# Mutating a nanobody against a TonB C-terminal domain protein

The target is a TonB C-terminal domain-containing protein from Ignavibacteriales.

Target sequence: MKNSFYSLLFFFLCLGVSGFAQEEKLDKYPEPVGGIEAMIKNVVYPVSAKEVGIQGKVLVKTIIDENGNVVETEIIESVNADCDKAAMDAIKKTKFTPGIKDNKPVKSEVTIPVMFKLS

Starting nanobody, numbered sequentially: QVQLQESGGGLVQPGGSLRLSCAASGFTFSNMEVGWFRQAPGKEREFVAASLVIYNDTNYADSVKGRFTISTDNAKNTVYLQMNSLNSGDTAVYYCAAQSWFRHKVNDPEDYQYWGQGTQVTVSS

Here is the predicted structure of the unmutated complex.
């Protein structure tokens, strides 16, 4: 009886589809055109946050397409609403090199840290 | 190509100090997170310290906090590990490593793309 064989096959297929699949490593990750400093120049420290001394690191999950364009952003670690928006706006203004896998540009996901630090 | 070269290892007495250096070439230093890992005989490679260079954002393993300090010299494209109050538990091969600045898993060696050859640190009485 071959029932256990089919059960194992279904189990592996379900794991592969569940979204718990291990993220593949890229050969090259996206990088800001003009360097990280070019992205940092787009960050506007919100006046409201600066006045009360709010600091921290926003982590932005960012989808970058095969042409190096930012097509999606999502906050995964927040500072506050104004800093989070400033971080996403800065990333959206930034042109990137695309991620590379097997010598081809690919749509890729990266987590971009944006630091809000006084002085 | 990216290359990392450690130096500064050696033999030191308990309570002593050493400074490790890691010279980097082949990348824009500010675009990287650079860190130190160590491996004692018979143990897995473990995280020691890292710096997200552009932000000077540093992280330390609990076992070295307050004793070790990571720092950078951008003009020399070099990262340092100042190790104070050394004890026998610090005996290991120390490796310099680098990864892209937007990889947020600072303590996972599988995320680091580039590695040096290692330098031996031995703390013996």

All structures and binding outcomes here are computed predictions, not measurements.

## CDR2 and the target's strands

Step 1 makes Y55R and D57E in the binder's CDR2. Tyr55 packs on target Ile40, Pro113 and Met115 and hydrogen-bonds to the Pro113 backbone, while Asp57 forms a salt bridge with target Lys57 and touches Met115. Adding these mutations should make binding far weaker. No reliable pose emerges, so both are dropped. Glutamate keeps the negative charge, which makes the loss of an aromatic ring from a hydrophobic surface the likelier cause.

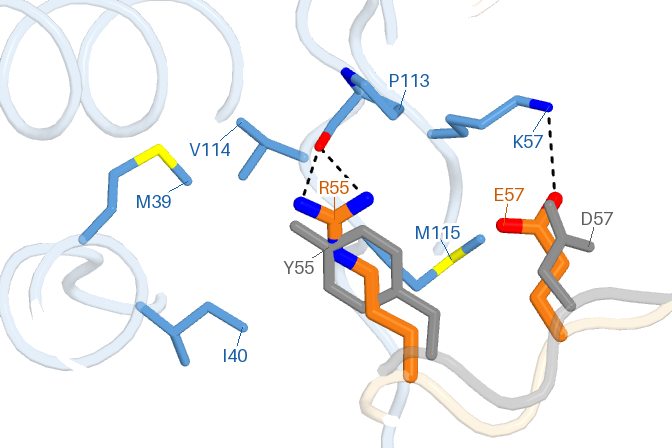
Y55R and D57E near target Ile40, Lys57, Pro113 and Met115, with old side chains gray, new ones orange and target residues blue. Dashes in these pictures mark polar contacts in a single prediction; the text counts only contacts that most of the models share.

## CDR3 between helix and strand

Step 2 examines W101F and D111K in CDR3. Trp101 lies against target Pro32, Ile36, Met39, Ile112 and Pro113, and Asp111 grazes target Lys25. Predicted binding is enhanced, and both mutations are carried forward. Phe101 keeps only Ile36 and Pro113, Lys111 has no lasting contact, and binder His104 now reaches Pro113. The smaller ring may let the loop settle differently, though either mutation could be responsible.

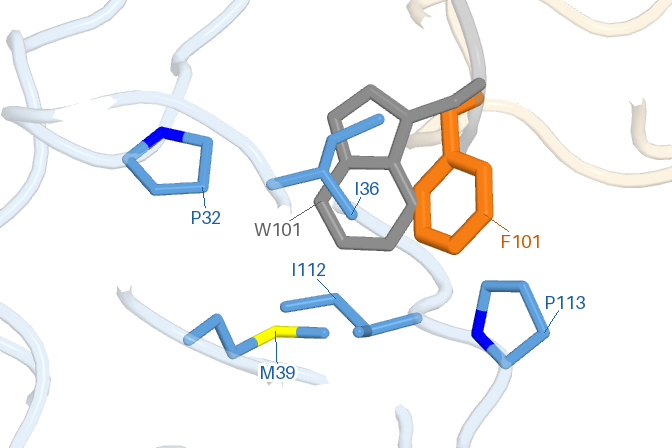
W101F with target Pro32, Ile36, Met39, Ile112 and Pro113.

Step 3 pairs the reversal F101W with F102L. Binder Phe101 touches Ile36 and Pro113. Phe102 packs on target Glu31, Pro32, Ile36, Val110 and Ile112, and its backbone hydrogen-bonds to that of Thr111. The pair is expected to leave affinity about the same and is not kept. Trp101 regains its broad footprint and bonds to Glu31, while Leu102 contacts Pro30, Val110 and Ile112 and keeps the backbone bond. Binder Ile54 loses target Glu37 and His104 loses Pro113, so gains and losses may cancel.

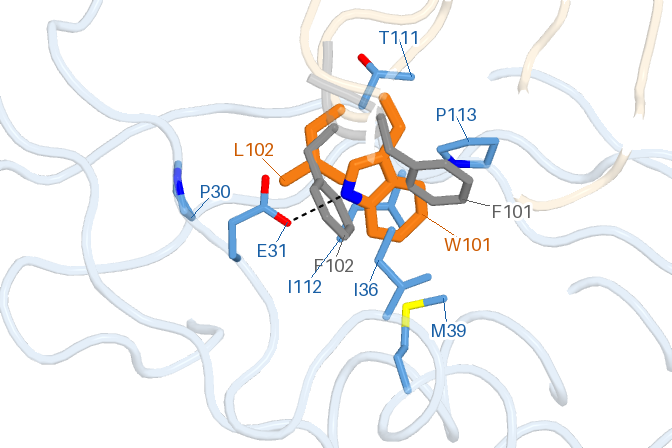
F101W and F102L with target Pro30, Glu31, Ile36, Met39, Ile112 and Pro113.

## CDR1 and the edge of the helix

Step 4 makes two changes to CDR1, S30L and N31I, where both original residues only brush Ile36 on the target's helix. The predicted outcome is a decline from the best design so far. Neither new side chain finds a steady partner, and binder Ile54 loses Glu37. Hydrophobic groups probably offer little where they cannot be buried.

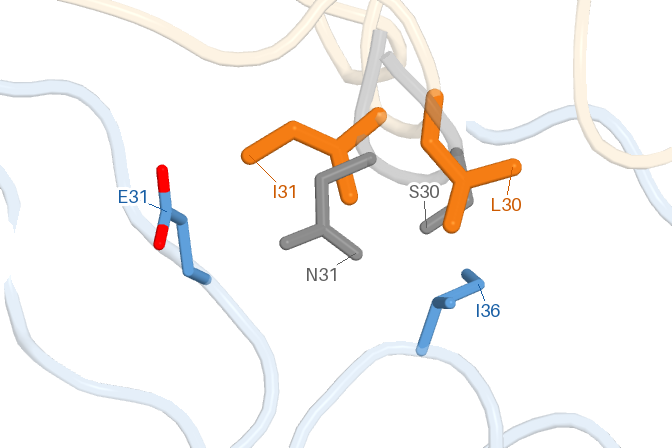
S30L and N31I near target Glu31 and Ile36.

Step 5 tries S30Y and L52Y. Binder Ser30 skims Ile36, and Leu52 in CDR2 rests on Pro113. The short version: likely worse binding, so neither stays. Tyr30 reaches target Glu37 and Tyr52 adds target Lys57. However, binder His104 loses Pro113 and a hydrogen bond to Lys57, touching Thr111 instead. The larger ring at 52 may crowd it aside.

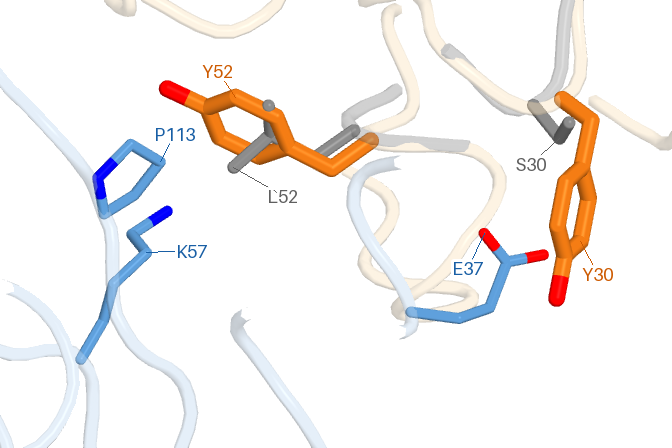
S30Y and L52Y with target Glu37, Lys57 and Pro113.

## The hydrophobic patch and its border

Step 6 makes F101I and F102L, replacing the binder rings that sit on Ile36 and Pro113 and on the patch around Val110 and Ile112. This should make binding little different, and the best design so far stands. Ile101 keeps the same partners, and Leu102 touches target Pro30, Pro32, Phe96, Val110 and Ile112. Binder Leu52 gains Lys57, while Arg103 loses its hydrogen bond to target Tyr29. Both positions seem to need hydrophobic bulk more than aromaticity.

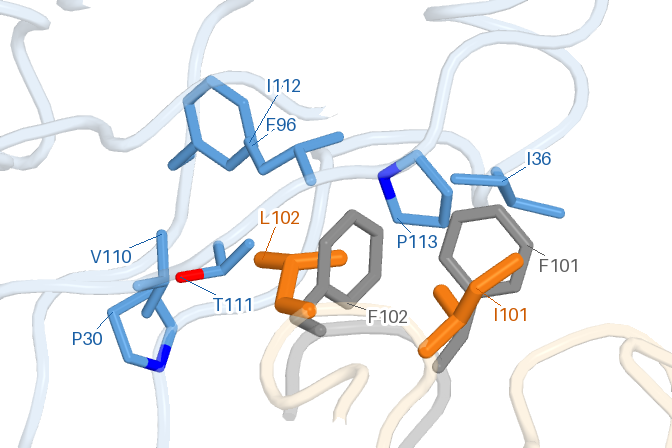
F101I and F102L with target Pro30, Ile36, Phe96, Val110, Ile112 and Pro113.

Step 7 examines S30D and D57A. Binder Ser30 is barely in reach of Ile36, whereas Asp57 pairs with target Lys57 and packs on Met115. Modelled binding is diminished, and both are discarded. Asp30 remains peripheral, and Ala57 only grazes Met115. The missing salt bridge is the simplest explanation.

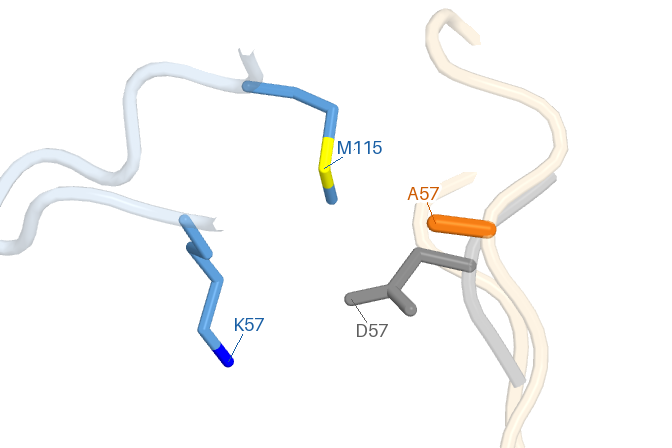
D57A with target Lys57 and Met115.

Step 8 combines I54F and F102M. Binder Ile54 packs on the helix at Ile36, Glu37 and Ile40, and Phe102 covers Glu31, Pro32, Ile36, Val110 and Ile112. The pair is expected to raise affinity, and it joins the best design so far. Phe54 lies on Ile36 and Glu37, while Met102 reaches Pro30, Phe96, Val110 and Ile112 and retains the Thr111 backbone bond. Binder Tyr55 adds a hydrogen bond to the Met115 backbone, and Phe101 gains Met39. Flexible methionine may fit the patch well, but the credit cannot be divided.

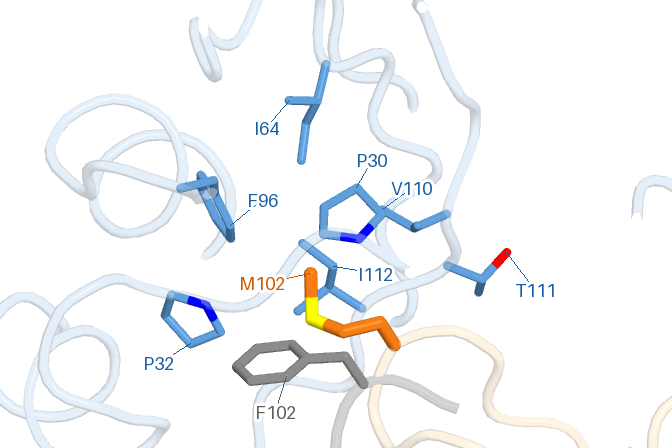
F102M with target Pro30, Pro32, Phe96, Val110, Thr111 and Ile112.

Step 9 brings two changes to CDR3, F101R and H104F. Phe101 contacts target Ile36, Met39 and Pro113, and His104 hydrogen-bonds to target Lys57 while packing on it, Leu59 and Pro113. The computed outcome is a steep decline, so neither is kept. The pose shifts, leaving Arg101 without a steady contact and Phe104 on Leu59 and Thr111. Binder Tyr55 loses its Met115 bond, and Met102 loses Pro30 and Phe96. A charge probably suits the hydrophobic site poorly, and phenylalanine cannot make histidine's hydrogen bond.

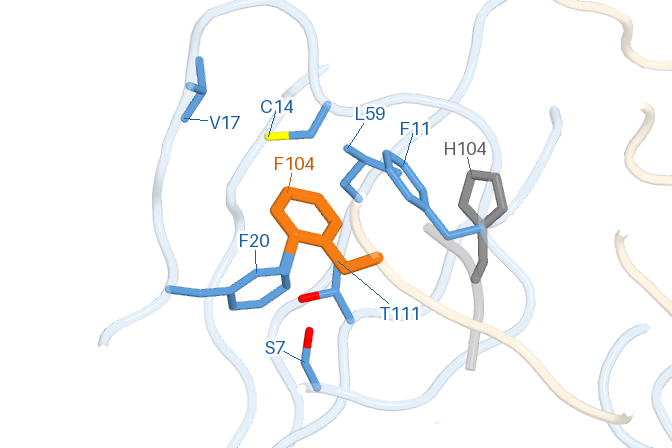
H104F with target residues including Leu59 and Thr111.

## Polar contacts around the rim

Step 10 tries D57E again, now with V106P. Binder Asp57 contacts target Lys57 and Met115, while Val106 in CDR3 has no regular partner. In short, binding is likely better, and both mutations are carried forward. The longer Glu57 keeps the salt bridge and Met115 and also packs against Lys57. Pro106 stays clear of the target but might stiffen the loop. Glutamate's tolerance here points further toward Y55R as the problem in step 1.

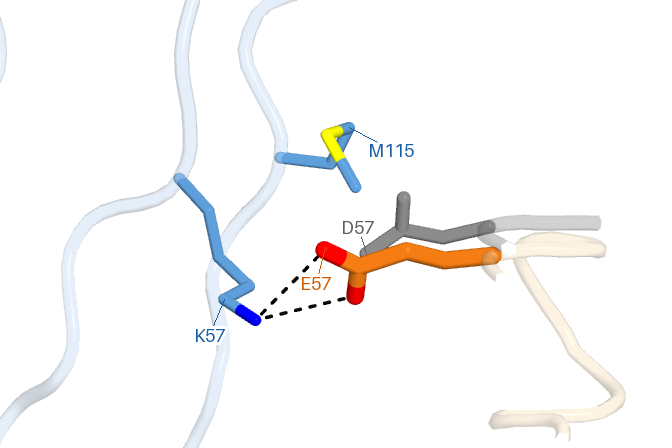
D57E with target Lys57 and Met115.

Step 11 makes Y112E and Q113Y at the end of CDR3. The backbone of Tyr112 hydrogen-bonds to target Lys25, and Gln113 bonds to the backbone of target Leu26 and Asp27 and packs on Tyr29. Adding these mutations should make binding much weaker, and they are dropped. The binder adopts a different pose, with neither new residue holding the target. The original pair probably anchors this target loop, with glutamine's amide well suited to its backbone.

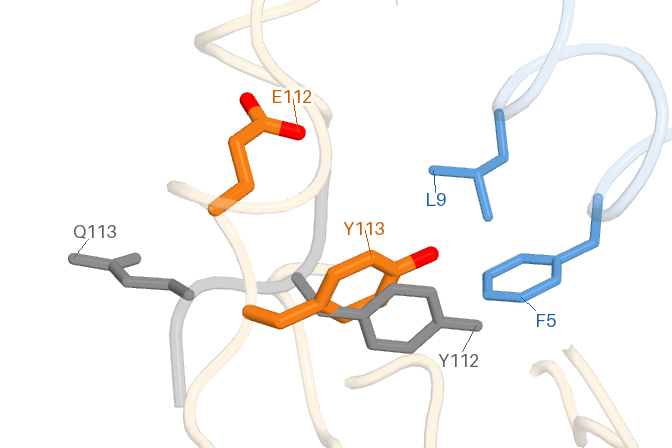
Y112E and Q113Y with target Phe5 and Leu9.

Step 12 examines S30W and R103Y. Binder Ser30 brushes Ile36, and Arg103 both packs on and hydrogen-bonds to target Tyr29. Predicted binding is reduced, so the best design so far is unchanged. Trp30 bonds to Glu37, and Tyr103 touches Tyr29 and Val110 without the hydrogen bond. That loss may matter, although step 6 tolerates it, and bulk at position 30 is another suspect.

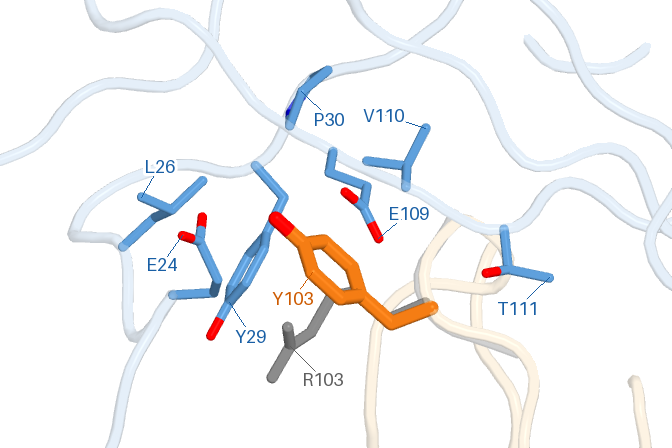
R103Y with target Leu26, Tyr29, Pro30 and Val110.

## The helix face and Pro113

Step 13 makes F54N and F101N. Binder Phe54 now covers Ile36, Glu37 and Ile40, and Phe101 covers Ile36, Met39 and Pro113. The pair is expected to lower affinity sharply and is set aside. Asn54 keeps Ile36 and bonds to Glu37, but Asn101 only skims Thr111 and Pro113. Binder Asn56 gains a backbone bond to target Lys117, while Tyr55 loses Ile40 and Met102 loses Pro30 and Phe96. New hydrogen bonds apparently cannot replace the hydrophobic packing.

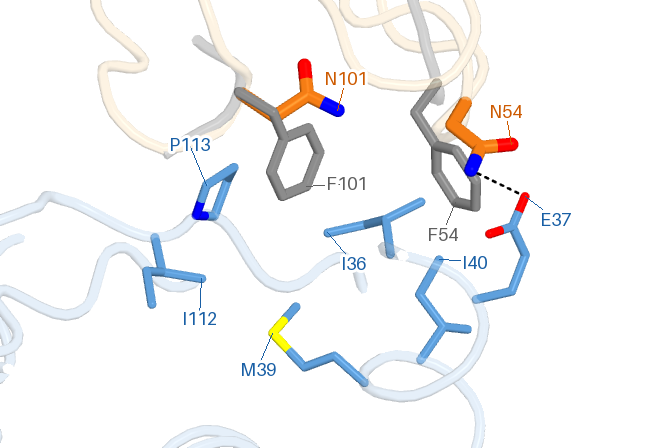
F54N and F101N with target Ile36, Glu37, Met39, Ile40 and Pro113.

Step 14 introduces L52M and K111L. Binder Leu52 touches Pro113, and Lys111 has no steady partner. The modelled outcome is a decline, and neither is kept. Met52 still touches Pro113 and Leu111 stays off the target, so the contacts do not explain the result.

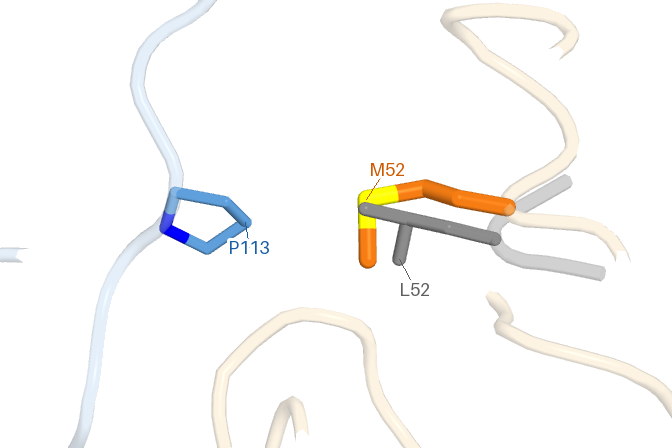
L52M with target Pro113.

Step 15 tries F54L and Y55K. Binder Phe54 lies on the helix, while Tyr55 packs on target Ile40, Pro113, Val114 and Met115 and bonds to the backbone of Pro113 and Met115. The short version: likely far worse binding, so both are dropped. The complex cannot be modelled with confidence. Since the similar isoleucine serves at 54 in the starting design, the likelier cause is again a positive charge replacing Tyr55.

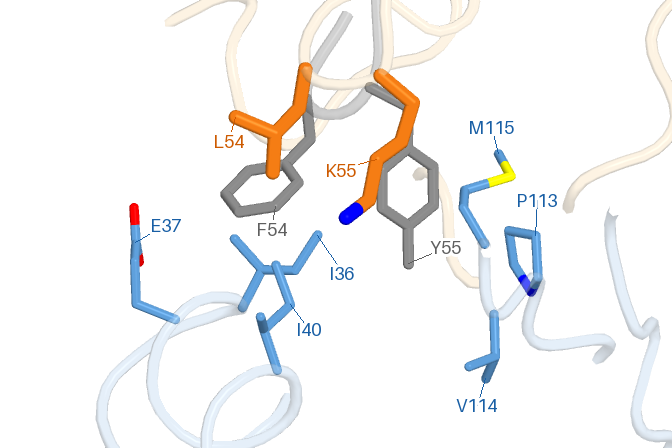
F54L and Y55K near target Ile36, Glu37, Ile40, Pro113, Val114 and Met115.

## What this target wants

The best design overall comes from step 10 and carries I54F, D57E, W101F, F102M, V106P and D111K. It is predicted to bind far better than the starting nanobody, with a confidently modelled interface.

Final sequence: QVQLQESGGGLVQPGGSLRLSCAASGFTFSNMEVGWFRQAPGKEREFVAASLVFYNETNYADSVKGRFTISTDNAKNTVYLQMNSLNSGDTAVYYCAAQSFMRHKPNDPEKYQYWGQGTQVTVSS

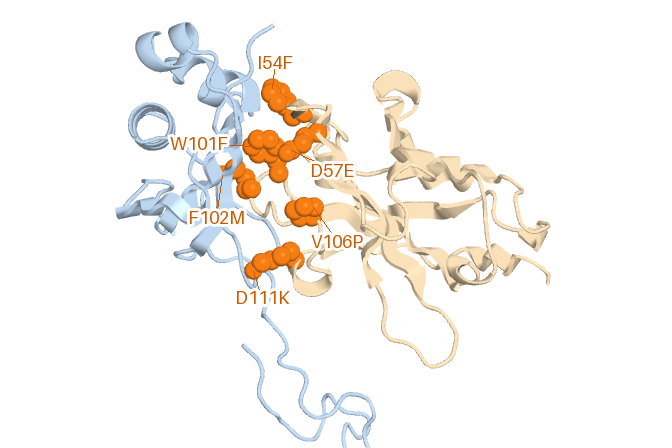
The final complex, with the target pale blue, the binder pale orange and side chains that differ from the start as orange spheres.

The predictions favor a hydrophobic center built from binder positions 54, 55, 101 and 102. Phe54 covers the target's helix, and Tyr55 combines packing with hydrogen bonds to the backbone of Pro113 and Met115. Positions 101 and 102 accept several nonpolar side chains, with phenylalanine and methionine in the best design. Leu52 rests on Pro113 beside them.

Around this center, the predictions favor polar partners: an acid at binder position 57 and His104 for target Lys57, Arg103 for Tyr29, and Tyr112 and Gln113 for the loop from Lys25 to Tyr29.

They disfavor positive charges at binder positions 55 and 101, small polar residues at 54 and 101, and replacing Ser30 or Leu52 with the larger residues tried. Every mutation is tested with a partner, so these preferences are inferences from pairs.